Biochemist: Which surface does this nanobody cover on the PII-like signaling protein from Bacteroidota?

The target is: MKLLIITAVKTFEDKVKNLLAGNRVLTYSYNTVTGYRNSTQDAVENNWFGTQMNKTESVLFFAFVSNETLENVYKSIEELNKTCDIHSKVHIAVTPIEKINSLKN

The starting nanobody is: QWQLVESGGGLVQAGGSLRLSCTASGFTFSKSVMGWYRQTAGNEREWVAFILTSGLPLYADSVKGRFTISRDNAKNTVYLQMNSLKPEDTAVYYCAAVPGGAEDSDGGYKYWGQGTPVTVSS

Folding the sequences together gives this model.
Amino acid sequence: MKLLIITAVKTFEDKVKNLLAGNRVLTYSYNTVTGYRNSTQDAVENNWFGTQMNKTESVLFFAFVSNETLENVYKSIEELNKTCDIHSKVHIAVTPIEKINSLKN
Amino acid sequence: QWQLVESGGGLVQAGGSLRLSCTASGFTFSKSVMGWYRQTAGNEREWVAFILTSGLPLYADSVKGRFTISRDNAKNTVYLQMNSLKPEDTAVYYCAAVPGGAEDSDGGYKYWGQGTPVTVSS
């Protein structure tokens, strides 16, 4: 079992939900977050006197999934990203679980 | 070498339906993400829907619940069933493909069809 972490811009929330459901991830947690990126050299000088950095309303998803389910989700996210604008990609990370409590009584 | 040929566009009244088809050749269709974009005059192409190699469909918010994308790998064809059409759906609709395998550019290089015009009268 592994921990699945997905971040996306808020407008992709329903797409990610549908993708998770389509890959049989029926249990997950999510929350709204502020996505932040500091622009590269070209944009930094234009933002020097501004008060607003590059921030995006985003969503964060996390779920505990089997290895098979994980591979299917990962492939689906990579395919989704191939169709998106290069600046609006969905990010996915996977981490092994060293220890997890029992969810049975 | 590759080719995408759209068909099924036309004039329809608001509330009506159209089914678009796109037949592909010159690449491995079953390993490709297929999709539809649309464009109105003077604007950039807008993503409408795409269907992953697994068959999982994804939609733009503006068409969700009204449009259905599907694929037939045996016929190398992707379809867009458009129901409950609105005047704001008026556009040229383009078939798009992101072929599987190693692509050199980030964001993927998309193959584009010639477009099929759709007009929804009020």

Structural biologist: It covers two helical stretches, Asp14 to Asn23 and Lys75 to Thr83, beside a loop carrying Cys84, Asp85 and Lys89. Numbering is sequential along each chain, following no antibody scheme. All structures and binding outcomes here are computed, not measured.

Biochemist: What does Phe50→Asp + Glu103→Arg do to the nanobody?

Structural biologist: This mutant is predicted to bind better and becomes the incumbent, on which further replacements are made. In CDR2, Phe50 rests against target Leu80 and Thr83, whereas Asp50 forms a salt bridge with target Lys15. Position 103 in CDR3 has no lasting contact either way. Binder Gly108 gains a backbone hydrogen bond with target Lys82, and binder Tyr109 takes over from Lys110 against target Thr83. Neither replacement can be credited alone.

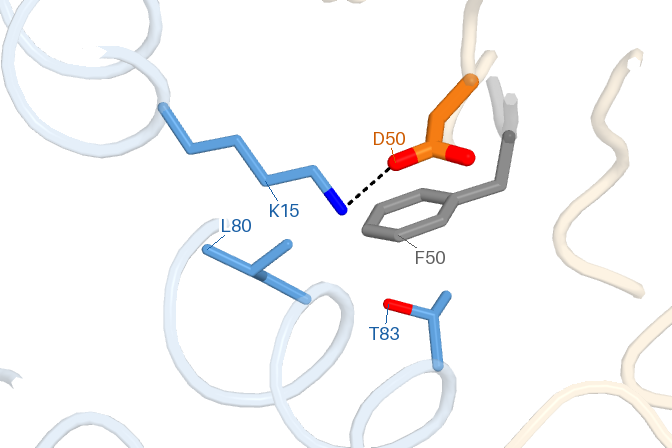
Phe50→Asp, with the old side chain gray, the new one orange, and target Lys15, Leu80 and Thr83 blue. These views use one predicted model apiece and draw its polar contacts as dashes; the description keeps to bonds found in a majority of the models.

Biochemist: And Val33→Lys + Ser54→Ile?

Structural biologist: It is predicted to bind far worse, with no reliable placement on the target. Val33 in CDR1 normally lies against target Glu79 and Thr83, while Ser54 in CDR2 only grazes Glu79. Lysine could complement that glutamate's charge, but may be too long for the space.

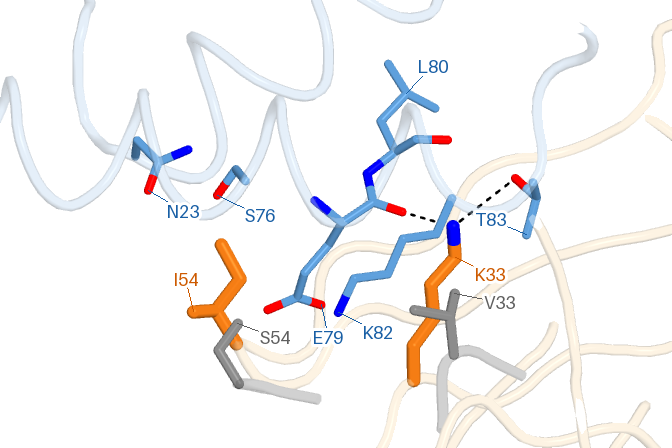
Val33→Lys + Ser54→Ile near target Ser76, Glu79 and Thr83.

Biochemist: What about Asp50→Phe + Gly108→Ser?

Structural biologist: Predicted binding is worse. The binder shifts, trading its salt bridge to target Lys15 for packing against Thr83. Ser108 loses the backbone hydrogen bonds that glycine makes with target Lys82 and Cys84, perhaps because they need glycine's flexibility.

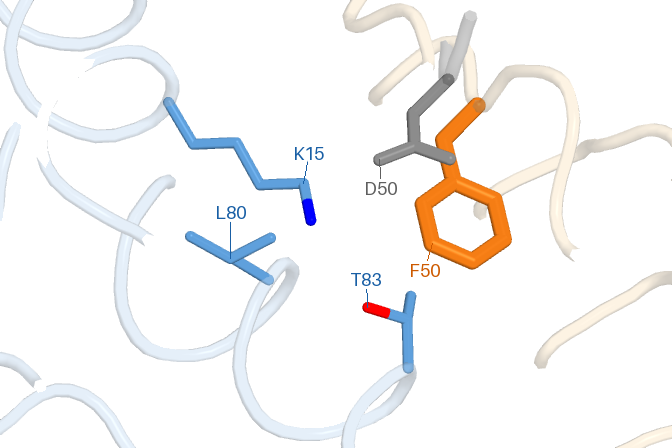
Asp50→Phe with target Lys15, Leu80 and Thr83.

Biochemist: How does Leu56→Ile + Gly107→Tyr + Gly108→Tyr fare?

Structural biologist: It is predicted to bind better, and all three carry forward. Tyr108 exchanges those backbone bonds for packing against target Cys84 and Asp85, while Tyr107 finds no stable partner. In CDR2, Ile56 keeps target Gly22 but releases Leu19. Binder Asp50 loses its salt bridge, and binder Leu58 its packing against target Asn18 and Leu19. The broad ring at 108 may outweigh these losses, though its effect is not isolated.

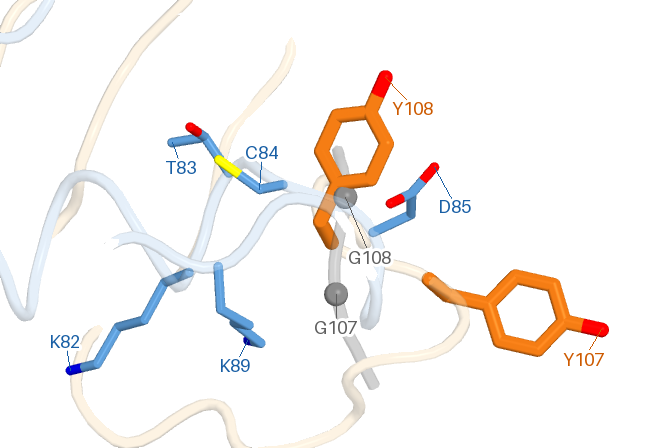
Gly107→Tyr + Gly108→Tyr beside target Lys82, Cys84, Asp85 and Lys89.

Biochemist: What happens with Val33→His + Leu52→Asn?

Structural biologist: Binding is predicted to be much worse, and no convincing complex forms. Leu52 in CDR2 ordinarily leans on target Ser76 and Glu79, sharing the latter with binder Val33. Even polar residues offer carbon surfaces, which these hydrophobic side chains probably cover better than their replacements.

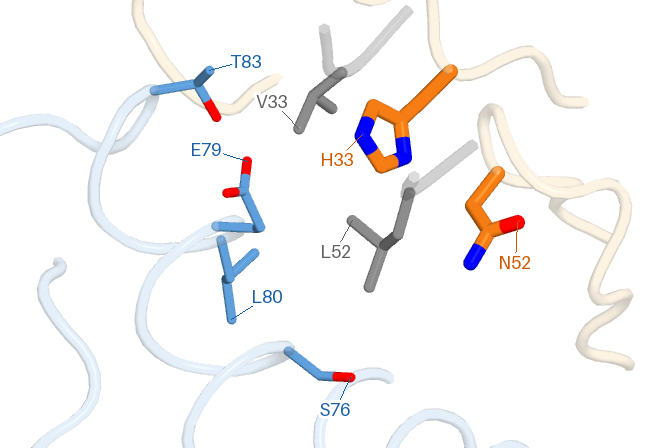
Val33→His + Leu52→Asn with target Ser76, Glu79, Leu80 and Thr83.

Biochemist: And Ala102→Asp + Ser105→Ile + Tyr108→Leu, all in CDR3?

Structural biologist: That mutant is predicted to bind worse. Ala102 and Ser105 only brush target Lys82 and Lys89, respectively, and none of the new residues holds a contact. Tyr108's packing against the target loop disappears, as does binder Tyr109's against target Thr83, which plausibly explains the decline.

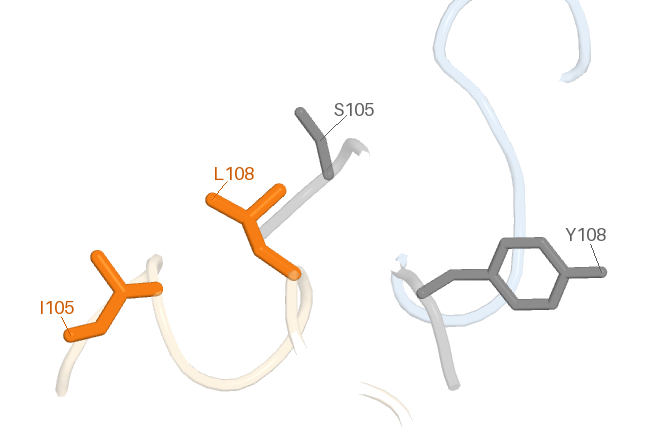
Ser105→Ile + Tyr108→Leu, with the old binder overlaid on the new pose.

Biochemist: What of Asp50→Phe + Val98→Ile?

Structural biologist: It is predicted to bind far worse, without a trustworthy pose. In the incumbent, Asp50 just skims target Lys15 and Thr83, while Val98 in CDR3 sits against target Lys82. Enlarging both together may crowd the interface.

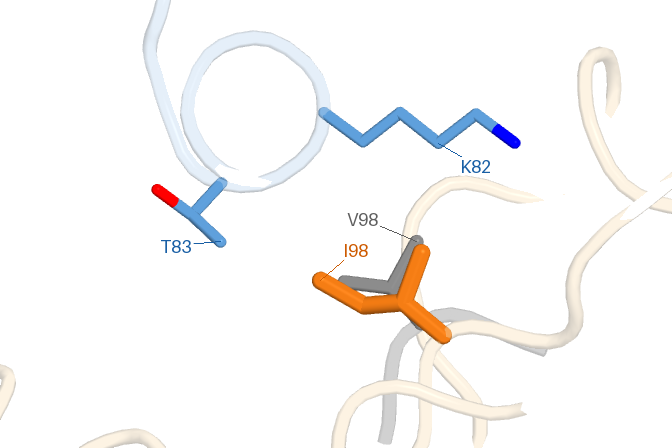
Val98→Ile beside target Lys82 and Thr83.

Biochemist: How about Leu52→Arg + Ile56→Ser?

Structural biologist: The prediction is far worse binding, with the arrangement unresolved. Hydrophobic side chains facing both target helices are removed, one at Ser76 and Glu79 and the other at Gly22. A long, charged arginine and a small, polar serine seem poor substitutes.

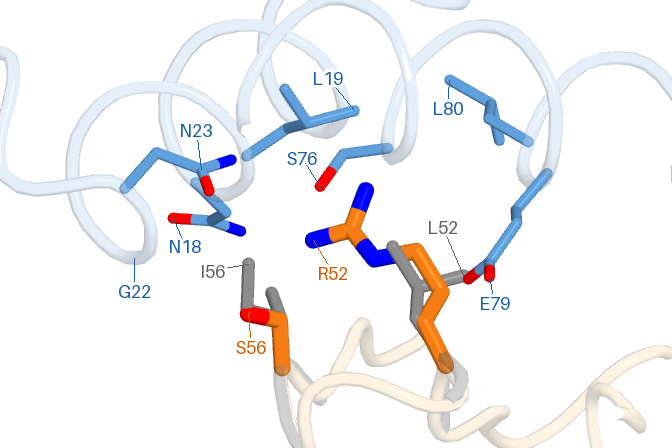
Leu52→Arg + Ile56→Ser overlaid on the incumbent's pose, near target Gly22, Ser76 and Glu79.

Biochemist: And Leu52→Arg + Ile56→Tyr?

Structural biologist: This too is predicted to bind far worse, again with no dependable pose. A large ring at 56 does no better than serine, which casts suspicion on the shared arginine, despite the opposite charge of target Glu79. Both replacements at 56 could also be harmful.

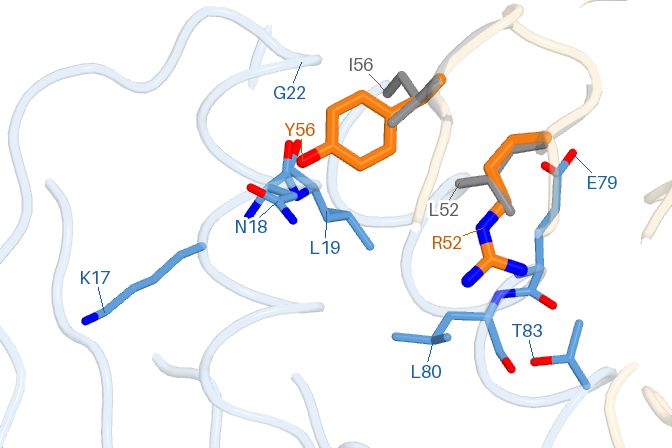
Leu52→Arg + Ile56→Tyr overlaid on the incumbent's pose, near target Leu19, Gly22 and Glu79.

Biochemist: What does Ser54→Ile + Tyr108→Phe give?

Structural biologist: Much worse predicted binding, and an uncertain placement. Phenylalanine removes only the hydroxyl from the ring facing target Cys84 and Asp85, while isoleucine adds bulk where serine grazes target Ser76 and Glu79. Ile54 recurs from another poor mutant, making it suspect, but the hydroxyl may matter too.

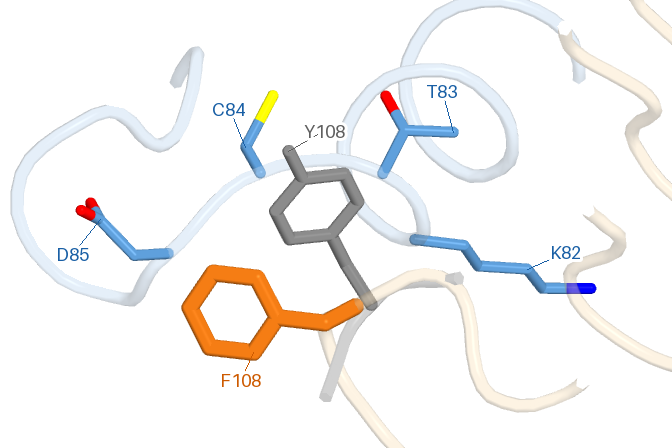
Tyr108→Phe with target Lys82, Thr83, Cys84 and Asp85.

Biochemist: And Leu52→Glu + Val98→Glu?

Structural biologist: The pair is predicted to bind far worse, with no clear docking. Glu52 may repel target Glu79, where leucine fits comfortably. Glu98 could in principle pair with target Lys82, but it puts a charge, costly to bury, in place of valine's nonpolar contact.

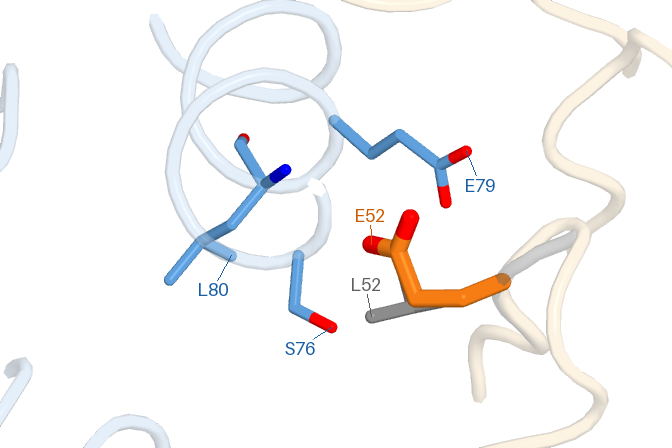
Leu52→Glu overlaid on the incumbent's pose, with target Ser76, Glu79 and Leu80.

Biochemist: What about Thr53→His + Ile56→Gln?

Structural biologist: Predicted binding is far worse, and the pose is unsettled. Thr53 in CDR2 nestles against target Glu79 and hydrogen-bonds to it through both backbone and side chain. Histidine probably cannot reproduce that geometry, and glutamine brings a polar group toward target Gly22.

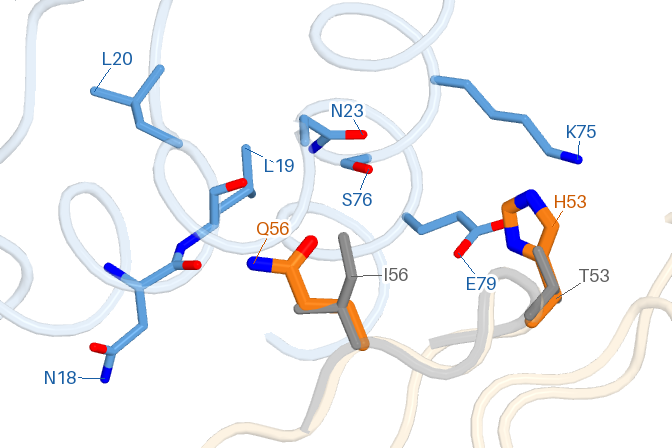
Thr53→His + Ile56→Gln overlaid on the incumbent's pose, near target Leu19, Asn23 and Glu79.

Biochemist: How does Thr53→Tyr + Leu58→Phe + Arg103→Gln compare?

Structural biologist: It is predicted to bind far worse than the incumbent, yielding no credible complex. Bulky rings may disrupt Thr53's bonds to target Glu79 and the fit of Leu58, also in CDR2, against target Lys15. Arg103 has only a glancing contact with target Lys82 to lose.

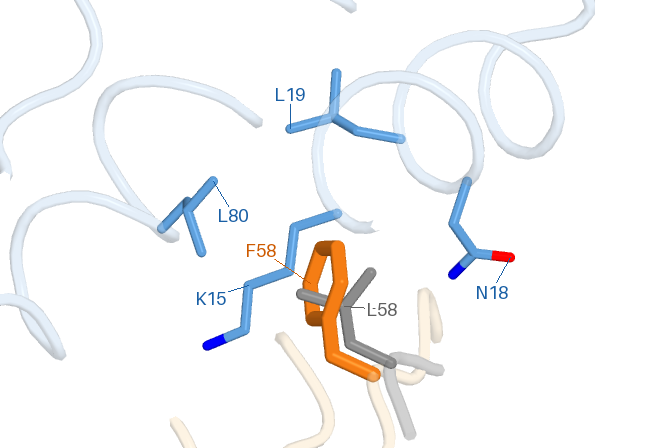
Leu58→Phe among target Lys15, Asn18, Leu19 and Leu80.

Biochemist: And Leu52→Ala + Ile56→Gln?

Structural biologist: Again binding is predicted to be far worse, with no reliable pose. Alanine is nonpolar but probably too short to cover target Ser76 and Glu79. Glutamine's effect near target Gly22 cannot be separated from that.

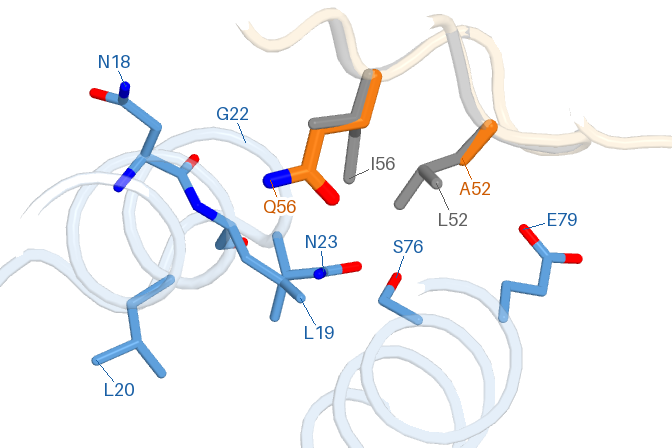
Leu52→Ala + Ile56→Gln overlaid on the incumbent's pose, near target Gly22, Ser76 and Glu79.

Biochemist: What happens with Val33→Asn + Ile56→Tyr?

Structural biologist: This mutant is predicted to bind much worse and cannot be placed with confidence. Asparagine may prefer water to valine's spot against target Glu79 and Thr83, and tyrosine may be too large for the close approach to target Gly22.

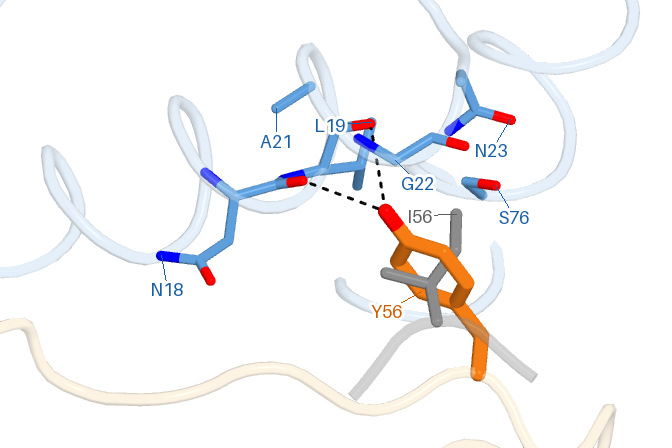
Ile56→Tyr beside target Asn18, Leu19, Gly22 and Asn23.

Biochemist: And Val98→Ala + Asp106→Ser + Tyr108→Ser?

Structural biologist: It is predicted to bind worse. Ala98 only grazes target Lys82, and Ser108 does the same at target Cys84 and Asp85, suggesting that both are too small. Position 106 in CDR3 has no lasting contact before or after. Binder Asp50 regains its salt bridge to target Lys15, and binder Leu58 its contact with target Asn18, apparently without making up the difference.

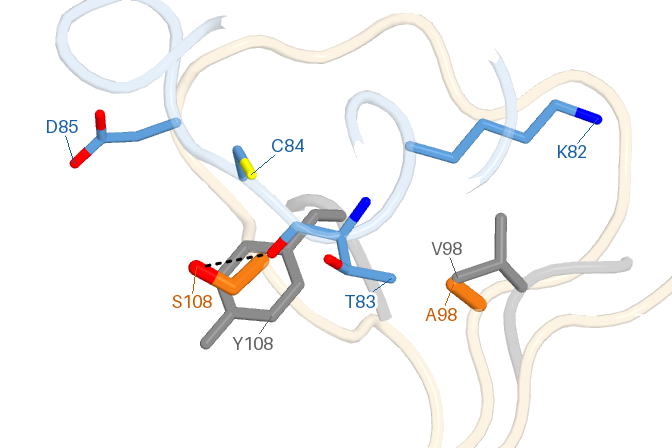
Val98→Ala + Tyr108→Ser with target Lys82, Thr83, Cys84 and Asp85.

Biochemist: What about Asp50→Phe + Gly100→Asp?

Structural biologist: This one is predicted to bind better and becomes the incumbent. Phe50 settles against target Thr83, which aspartate only skims. In the binder's framework, Tyr37 gains a hydrogen bond to that threonine's backbone, and Trp47 gains both packing and a hydrogen bond with the same residue. Meanwhile binder Val33 and Tyr109 lose their packing against target Thr83, and binder Tyr108 against target Cys84. Position 100 in CDR3 holds no steady contact either way, so contacts do not explain any role it has. Since other mutants restoring Phe50 fare worse, its value may depend on the accompanying residues.

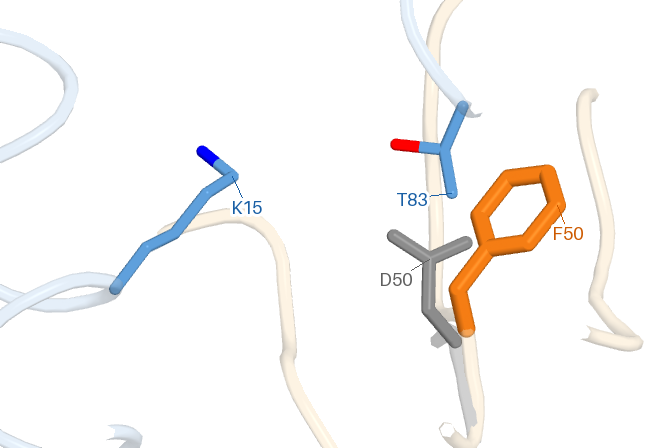
Asp50→Phe with target Lys15 and Thr83.

Biochemist: Which design is best overall?

Structural biologist: That incumbent, which is predicted to bind far better than the start. It carries Leu56→Ile + Gly100→Asp + Glu103→Arg + Gly107→Tyr + Gly108→Tyr, with Phe50 restored. In its confidently modelled interface, binder Lys64, Asp104 and Lys110 form salt bridges with target Asp14, Lys89 and Asp85, respectively.

Its sequence is: QWQLVESGGGLVQAGGSLRLSCTASGFTFSKSVMGWYRQTAGNEREWVAFILTSGIPLYADSVKGRFTISRDNAKNTVYLQMNSLKPEDTAVYYCAAVPDGARDSDYYYKYWGQGTPVTVSS

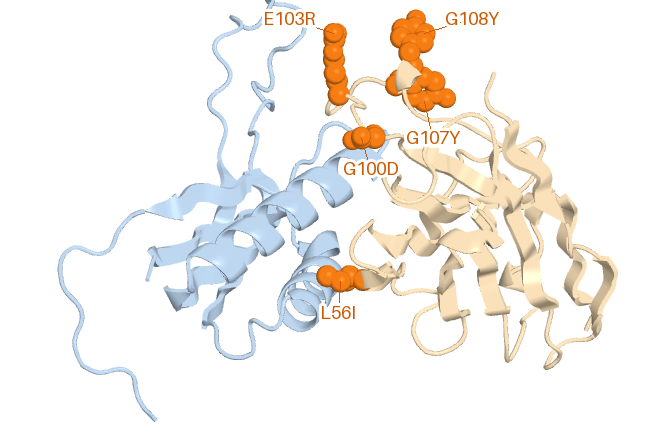
The whole final complex, with the target pale blue, the binder pale orange, and side chains differing from the start as orange spheres.

Biochemist: So what does this target want from a binder?

Structural biologist: The predictions favor closely fitted aliphatic side chains against the helices: binder Val33 and Leu52 at target Glu79, Ile56 at target Gly22, Leu58 around target Lys15 and Leu19, and Val98 at target Lys82. They favor a small hydrogen-bonding residue, binder Thr53, at target Glu79, and the binder's aromatic Tyr37, Trp47 and Phe50 around target Thr83, although aspartate at 50 also serves in some settings.

Tyrosine is the favored choice at binder 108, though its packing is not among the final design's main contacts. The predictions argue against charged or polar replacements at binder 33, 52 and 56, added bulk at 53 and 54, and resizing 52 or 98. Because every mutant combines replacements, each of these preferences remains an inference.